The target was a DUF4926 domain-containing protein from Rhodospirillales.

Target sequence: MSRHELPPRDDANRRLGIAIGWDRPLNTYFVQVLDPTRDEEEPGFEILWKGTAFGEILSVDDAIALVAPWAEIPTDLRVLLILDRIRTA

Starting antibody Fv, with heavy chain (HC) and light chain (LC) each numbered sequentially: VH: QVQLVQSGAEVKKPGASVKVSCKASGYTFIGRGIHWVRQAPGQGLEWMGRINLNNGEAKYAPRLQDRVTMTRDTSTSTVYMELSSLRSEDTAVYYCARPIFSPPFGEFVWGQGTTVTVSS VL: DVVMTQSPLSLPVTLGQPASISCKSSQSLSEEELKERSNWFQQRPGQSPRRLIYKASNRASGVPDRFSGSGSGTDFTLKISRVEAEDVGVYYCMQLGPSPSTFGQGTRLEIK

Modelled complex:
Amino acid sequence: MSRHELPPRDDANRRLGIAIGWDRPLNTYFVQVLDPTRDEEEPGFEILWKGTAFGEILSVDDAIALVAPWAEIPTDLRVLLILDRIRTA
Amino acid sequence: QVQLVQSGAEVKKPGASVKVSCKASGYTFIGRGIHWVRQAPGQGLEWMGRINLNNGEAKYAPRLQDRVTMTRDTSTSTVYMELSSLRSEDTAVYYCARPIFSPPFGEFVWGQGTTVTVSS
Amino acid sequence: DVVMTQSPLSLPVTLGQPASISCKSSQSLSEEELKERSNWFQQRPGQSPRRLIYKASNRASGVPDRFSGSGSGTDFTLKISRVEAEDVGVYYCMQLGPSPSTFGQGTRLEIK
Repeated sequence: MSRHELPPRDDANRRLGIAIGWDRPLNTYFVQVLDPTRDEEEPGFEILWKGTAFGEILSVDDAIALVAPWAEIPTDLRVLLILDRIRTA
Repeated sequence: QVQLVQSGAEVKKPGASVKVSCKASGYTFIGRGIHWVRQAPGQGLEWMGRINLNNGEAKYAPRLQDRVTMTRDTSTSTVYMELSSLRSEDTAVYYCARPIFSPPFGEFVWGQGTTVTVSS
Repeated sequence: DVVMTQSPLSLPVTLGQPASISCKSSQSLSEEELKERSNWFQQRPGQSPRRLIYKASNRASGVPDRFSGSGSGTDFTLKISRVEAEDVGVYYCMQLGPSPSTFGQGTRLEIK
């Protein structure tokens, strides 16, 4: 189980909580883009949330592509995500 | 890792008030809502209300609205539920609970419950 | 006032057989909005409740794949493909937010 918080791509997205990781129980990468300045019961709190079904996202590159419109992608992120998946038992 | 720890059991007389605390611990909250739910002996779950820990805004079940008050203390990550003008039918286990927006996904964390007994 | 109506309220099931619990919301919101807010909880004897299903069909982490949820219009269903002894308890549907939220009355699942 892993979670990497990503810096926003630009100042327009500075408020956003942006995350990507591996969910071992669901056997999937996940991506989240949330607006924490909104109450979770308001429209616009959940901008993106994928990887919530078993086996939904198995490609690390697909997961990174999903979050990239909102986040800067660190050069080592891909390797860290691959390690998260193969690490643990 | 997220935990909700509630204050201890209470015994009250009719007409009194009770204030139950719920302290959140673990990593930083995304999503700020803490729900209060009660369960009378042998009965189902009843939603009482929700408070936003960040701004203190609360919404209440219409049936309880004039007797329940929810407050928070952001410095200690604690919310409170106060129920006034207690009646014997308020005897219940009172839970605080919240959804989790980080892995493991879909979890809804519950406090251990606080038994409130209202008897003459 | 939103009402979540469960049926059946009592569900005796033989081990290994399927079980199905339904829940109907009285809300006039769109089908899609009600799906987003549909949750299922399990309460085993003597325990706090546990979320099984959120957003009508998503299993919470750690929930066995024999549990599934679905929804259509105001009707939402929890299914257990093969009931096990550990599944004994009370099951609640819940319409979660925007507030106010509402639980169904509960369905007691028992092994007969």

All structures and outcomes here were computed predictions, not measurements.

## HC F105R

Versus the starting design, the initial template, HC F105R was predicted to bind worse. In CDR-H3, the phenylalanine had rested against target strand residues F30, Q32 and W49. Arginine found no lasting partner in this pose, so the aromatic packing was apparently lost without compensation.

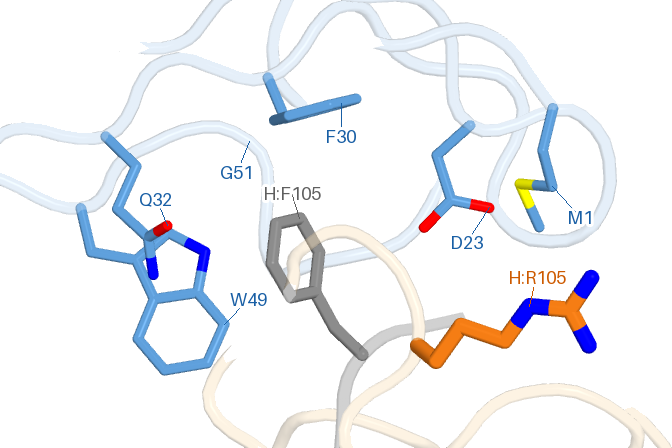
HC F105R near target F30, Q32 and W49, with the old side chain gray, the new one orange and target residues blue. Dashes in these pictures mark polar contacts in a single prediction; some don't hold up in repeat predictions, and the text doesn't count them.

## HC G33Y

With HC G33Y installed, the Fv was modelled as an inferior binder. The backbone of this CDR-H1 glycine had hydrogen-bonded to target E40. The mutant could not be placed reliably, so crowding by the ring was only a possible explanation.

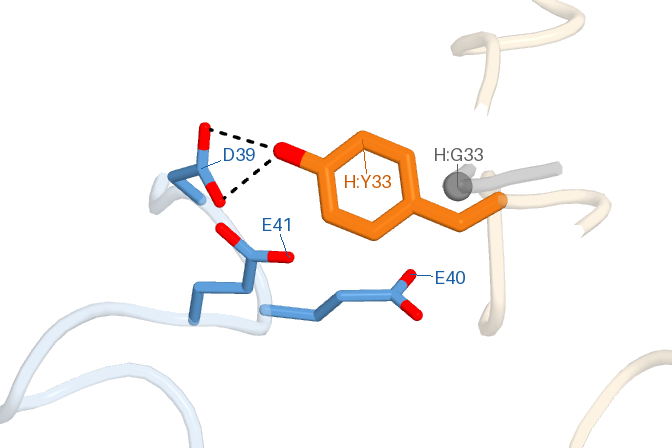
HC G33Y beside target D39, E40 and E41.

## HC P104I

When HC P104I was introduced, predicted binding weakened. The proline had only grazed target M1, and the mutant's placement was uncertain. That contact hardly explained the loss, though proline's rigidity may have helped shape CDR-H3.

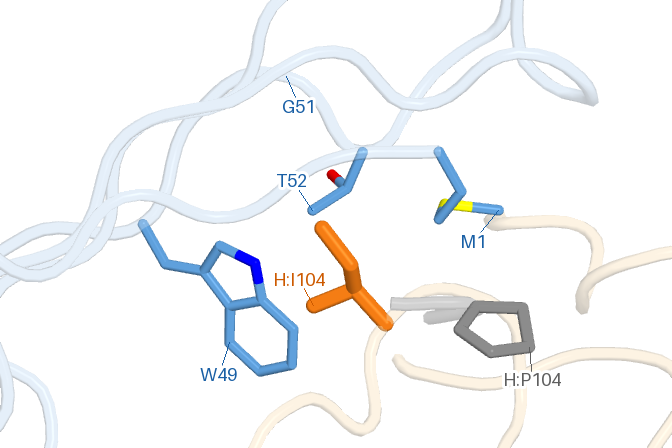
HC P104I laid onto the template's pose, near target M1, W49 and T52.

## HC R32Y and H35W

The HC R32Y/H35W mutant was a weaker predicted binder than the template. In CDR-H1, tyrosine traded a backbone hydrogen bond to target E40 for packing against target L34, P36 and F45. Neither residue at HC 35 held a contact. LC L96 reached target E40, but HC G33 lost its bond to it. The loosened backbone grip plausibly mattered, though neither mutation was isolated.

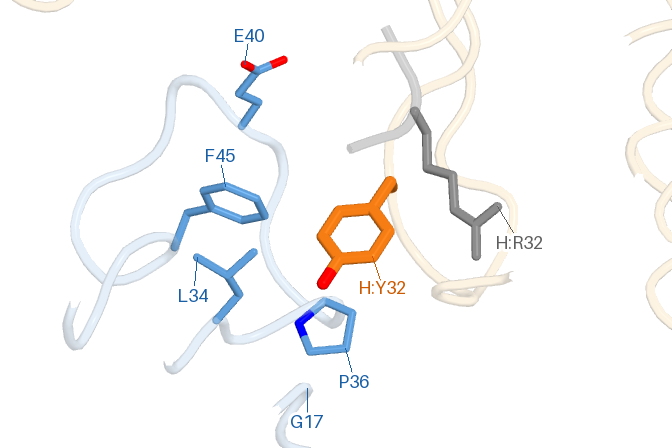
HC R32Y among target L34, P36, E40 and F45.

## HC S102E

For HC S102E, binding was expected to hold, and the template stayed unchanged. The CDR-H3 serine had leaned on target R3. Glutamate only brushed that arginine and formed no salt bridge despite the complementary charge.

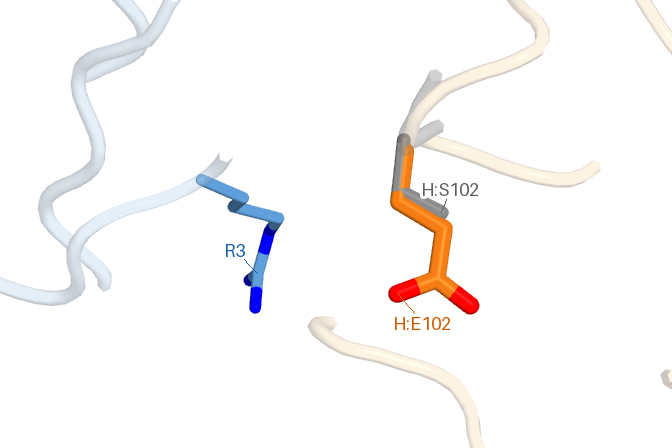
HC S102E beside target R3.

## HC P99K and LC Y54N

Together, HC P99K and LC Y54N were computed to be beneficial, and the mutant became the template. The CDR-H3 lysine lightly touched target E40, where proline had held no contact, while the LC framework mutation removed a faint touch on target T52.

The pose shifted. HC R50, P103 and P104 gained packing with target E40, Q32 and D23, respectively, while HC I30, P103 and F105 lost it with target F45, M1 and F30. The benefit may have come from this rearrangement, and neither mutation could be credited alone.

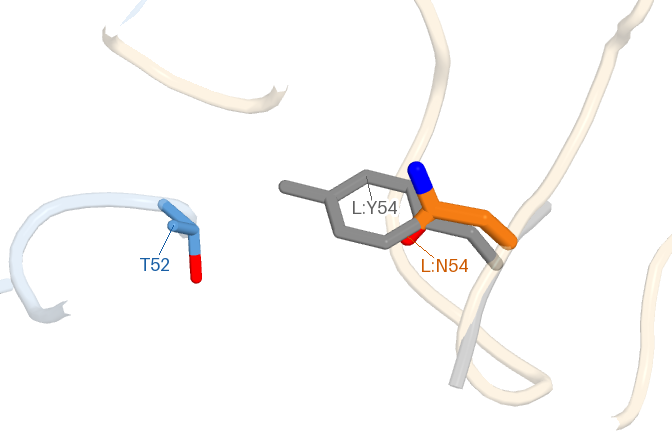
LC Y54N beside target T52.

## HC R32Q and P103M

Against the new template, HC R32Q with P103M was predicted to bind worse. Glutamine kept the hydrogen bonds to target P36 and E40 but dropped the one to the target R38 backbone. Methionine left proline's seat on target R3, F30 and Q32 for target M1. LC K55 also lost its salt bridge to target E46, and new packing by HC F29 apparently did not compensate.

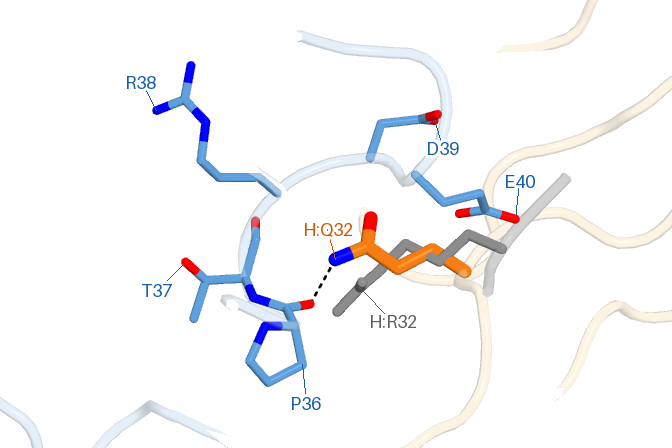
HC R32Q along the target loop from P36 to E40.

## HC G31A and R32E

Carrying HC G31A and R32E, the Fv was modelled as a far inferior binder. HC G31 had skimmed target E40, and HC R32 had hydrogen-bonded to target P36, R38 and E40. No dependable pose emerged. Repulsion between glutamate and this acidic loop was plausible, but alanine could also have contributed.

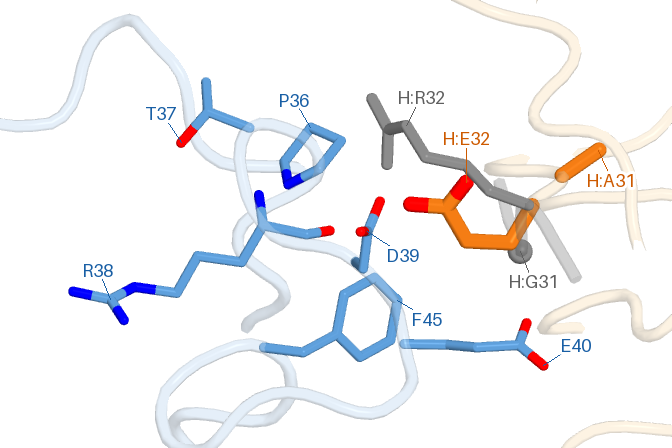
HC G31A and R32E near target P36 to E40 and F45.

## HC G33N

Introducing HC G33N left predicted binding about the same, and it was not kept. Asparagine preserved the backbone bond to target E40, nestled against that residue and hydrogen-bonded to target D39. However, HC R50 lost its salt bridge to target E40 and its packing with target E40 and E41, so gains and losses seemingly cancelled.

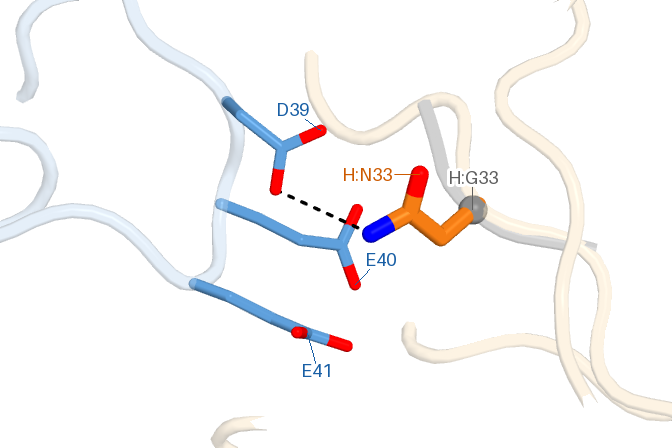
HC G33N beside target D39, E40 and E41.

## HC G31D

The HC G31D mutant was a far weaker predicted binder than the template. Aspartate lost glycine's light touch on target E40. HC Y27 and F29 gained contacts near the target's N-terminus, but the HC R50 salt bridge to target E40, HC P104 packing with target F30 and the LC N58 bond to target T52 disappeared. Added charge or reduced backbone freedom may have displaced the binder.

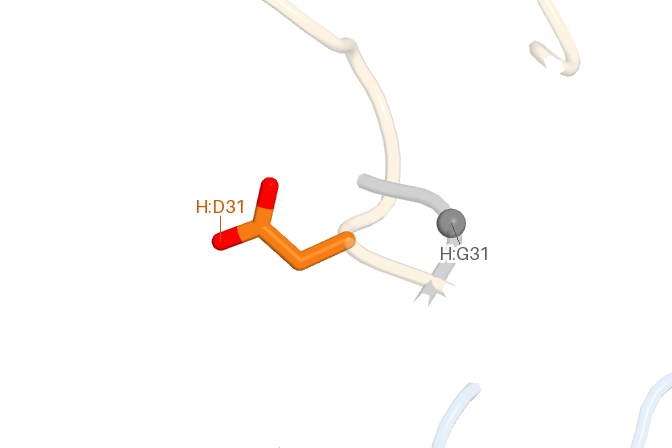
HC G31D, with the old binder laid onto the new pose and no target residue close enough to draw.

## HC F101L

For HC F101L, binding was expected to fall sharply. This CDR-H3 ring had sat among target L34, E40, F45 and W49, with its backbone hydrogen-bonded to target Q32. The mutant had no trustworthy pose, but the smaller, nonaromatic leucine probably filled this largely hydrophobic site less well.

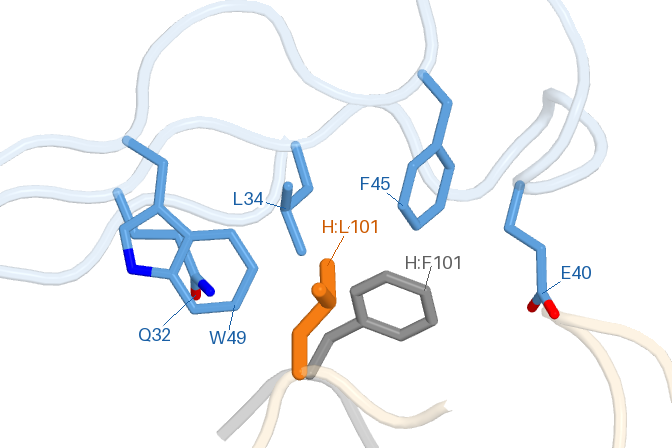
HC F101L laid onto the template's pose, among target Q32, L34, F45 and W49.

## HC F101I

HC F101I was computed to be strongly detrimental. Branched isoleucine replaced the same ring beside target F45 and W49, and the complex again could not be modelled with confidence. Hydrophobicity alone seemed insufficient here.

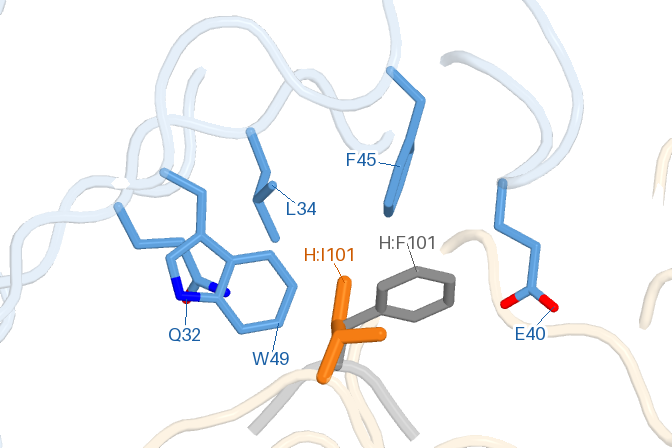
HC F101I among target Q32, L34, F45 and W49.

## LC G97S

Relative to the template, LC G97S was predicted to bind worse. Serine pressed against target E41, which the CDR-L3 glycine had only grazed, and HC I30 gained packing with target L34 and F45. However, LC S99 lost its backbone hydrogen bond to target E41, which may have been worth more.

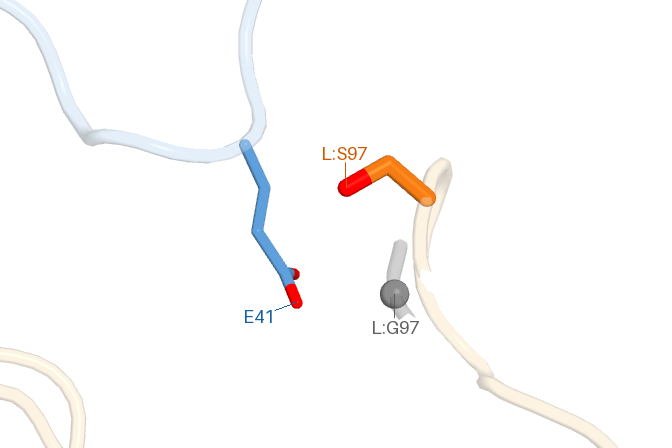
LC G97S beside target E41.

## HC F105R revisited

With HC F105R installed in the current template, the Fv was modelled as a superior binder, and the mutation was carried forward. In this pose, phenylalanine had lain against target L26 and T52. Arginine kept contact with target L26 and added a salt bridge to target D23. The same mutation had hurt the starting design, so the intervening pose shift probably brought the aspartate within reach.

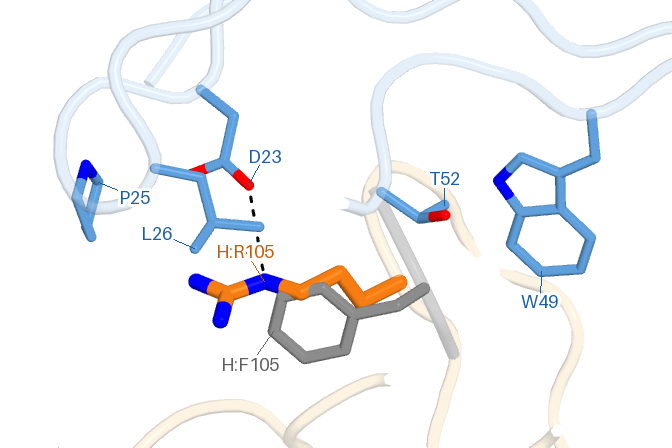
HC F105R near target D23, L26 and T52.

## HC R32K and F101L

When HC R32K and F101L were introduced, predicted binding weakened. Lysine still bonded to target P36 and E40, but exchanged target T37 for R38. Leucine retained target Q32, F45 and W49 while losing L34 and E40, and LC P98 lost packing with target E41. An underfilled site fitted the earlier leucine result, though lysine's share remained unknown.

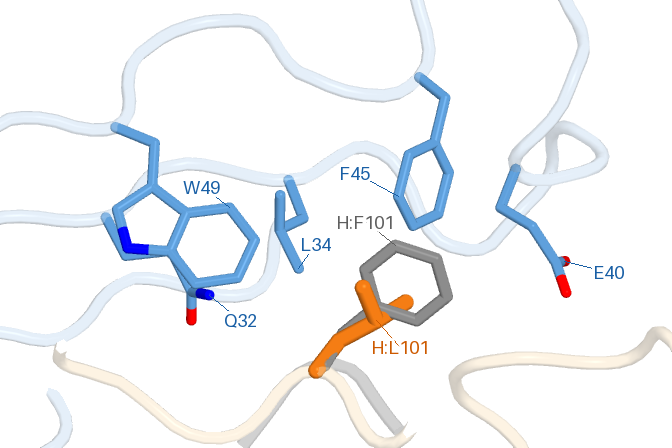
HC F101L among target L34, E40, F45 and W49.

## LC K55R and N58D

The LC K55R/N58D mutant was about level with the template in predicted binding and was not adopted. In CDR-L2, arginine preserved the salt bridge to target E46, and aspartate preserved the hydrogen bond and packing with target T52. Both replacements appeared to do their predecessors' jobs.

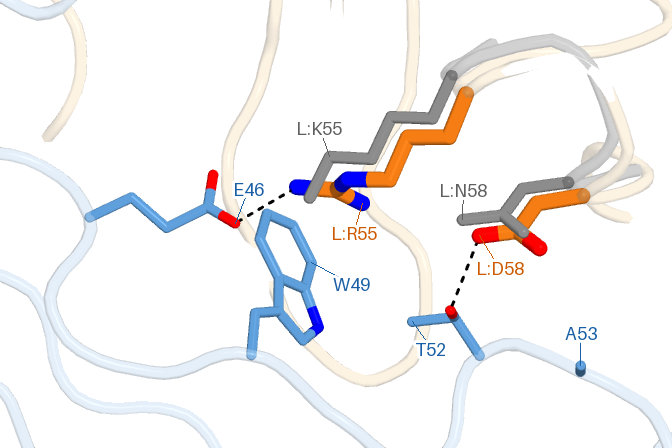
LC K55R and N58D near target E46 and T52.

## HC L53R

For HC L53R, binding was expected to rise, and the mutant became the template. Neither residue at this CDR-H2 position made a persistent contact, and HC R32 lost packing with target T37, so the contacts did not explain the gain. Longer-range attraction to the acidic target was one possibility.

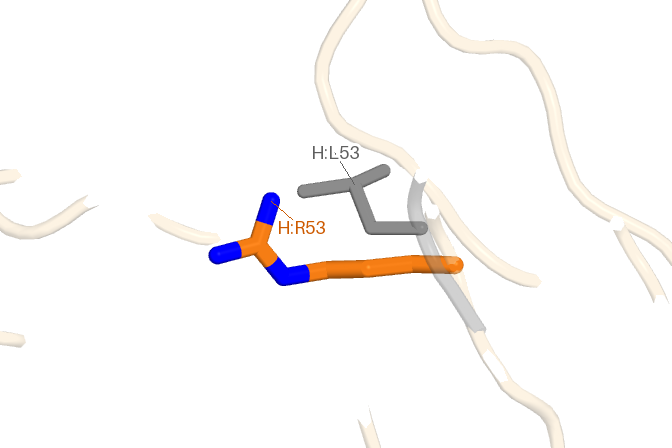
HC L53R, with no target residue close enough to draw.

## HC R105P

HC R105P was computed to be strongly detrimental. Proline lay against target L26, W49 and T52 but gave up the salt bridge to target D23. Neighboring HC P104 lost its packing with target D23 and F30 and its backbone bond to target W49. Besides removing the charge, another consecutive proline may have distorted the loop.

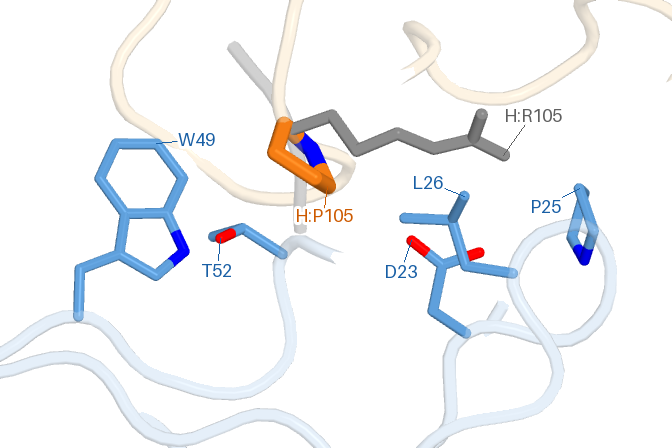
HC R105P near target D23, L26, W49 and T52.

## The final design

The best design carried HC L53R, P99K and F105R with LC Y54N. It was predicted to bind far better than the start, and its interface was modelled with confidence.

Final sequence: VH: QVQLVQSGAEVKKPGASVKVSCKASGYTFIGRGIHWVRQAPGQGLEWMGRINRNNGEAKYAPRLQDRVTMTRDTSTSTVYMELSSLRSEDTAVYYCARKIFSPPRGEFVWGQGTTVTVSS VL: DVVMTQSPLSLPVTLGQPASISCKSSQSLSEEELKERSNWFQQRPGQSPRRLINKASNRASGVPDRFSGSGSGTDFTLKISRVEAEDVGVYYCMQLGPSPSTFGQGTRLEIK

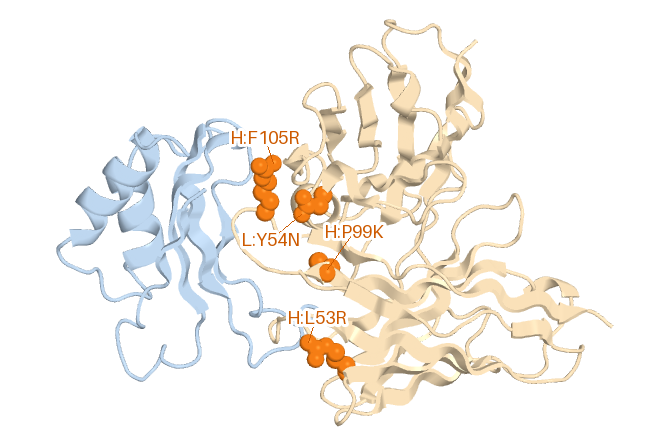
The final complex, with the target pale blue, the binder pale orange and side chains that differ from the start as orange spheres.

## What the predictions favored

The predictions favored an aromatic anchor at HC F101 against target L34, F45 and W49, with HC P103 and P104 covering target F30. Arginine suited HC 105 once it could pair with target D23.

Around the target's acidic D39–E41 loop, they favored positive charge and hydrogen bonding: salt bridges from HC R50, a bond from HC N52, and backbone bonds from HC R32, HC G33 and LC S99. Either lysine or arginine at LC 55 served target E46, alongside asparagine or aspartate at LC 58 for target T52. Arginine also helped at HC 53 without steady contact.

They disfavored aliphatic replacements at HC 101, isoleucine at HC 104, proline at HC 105, tyrosine at HC 33, serine at LC 97, and acidic residues at HC 31 and possibly HC 32. Extra packing generally failed to pay when it cost existing hydrogen bonds or salt bridges.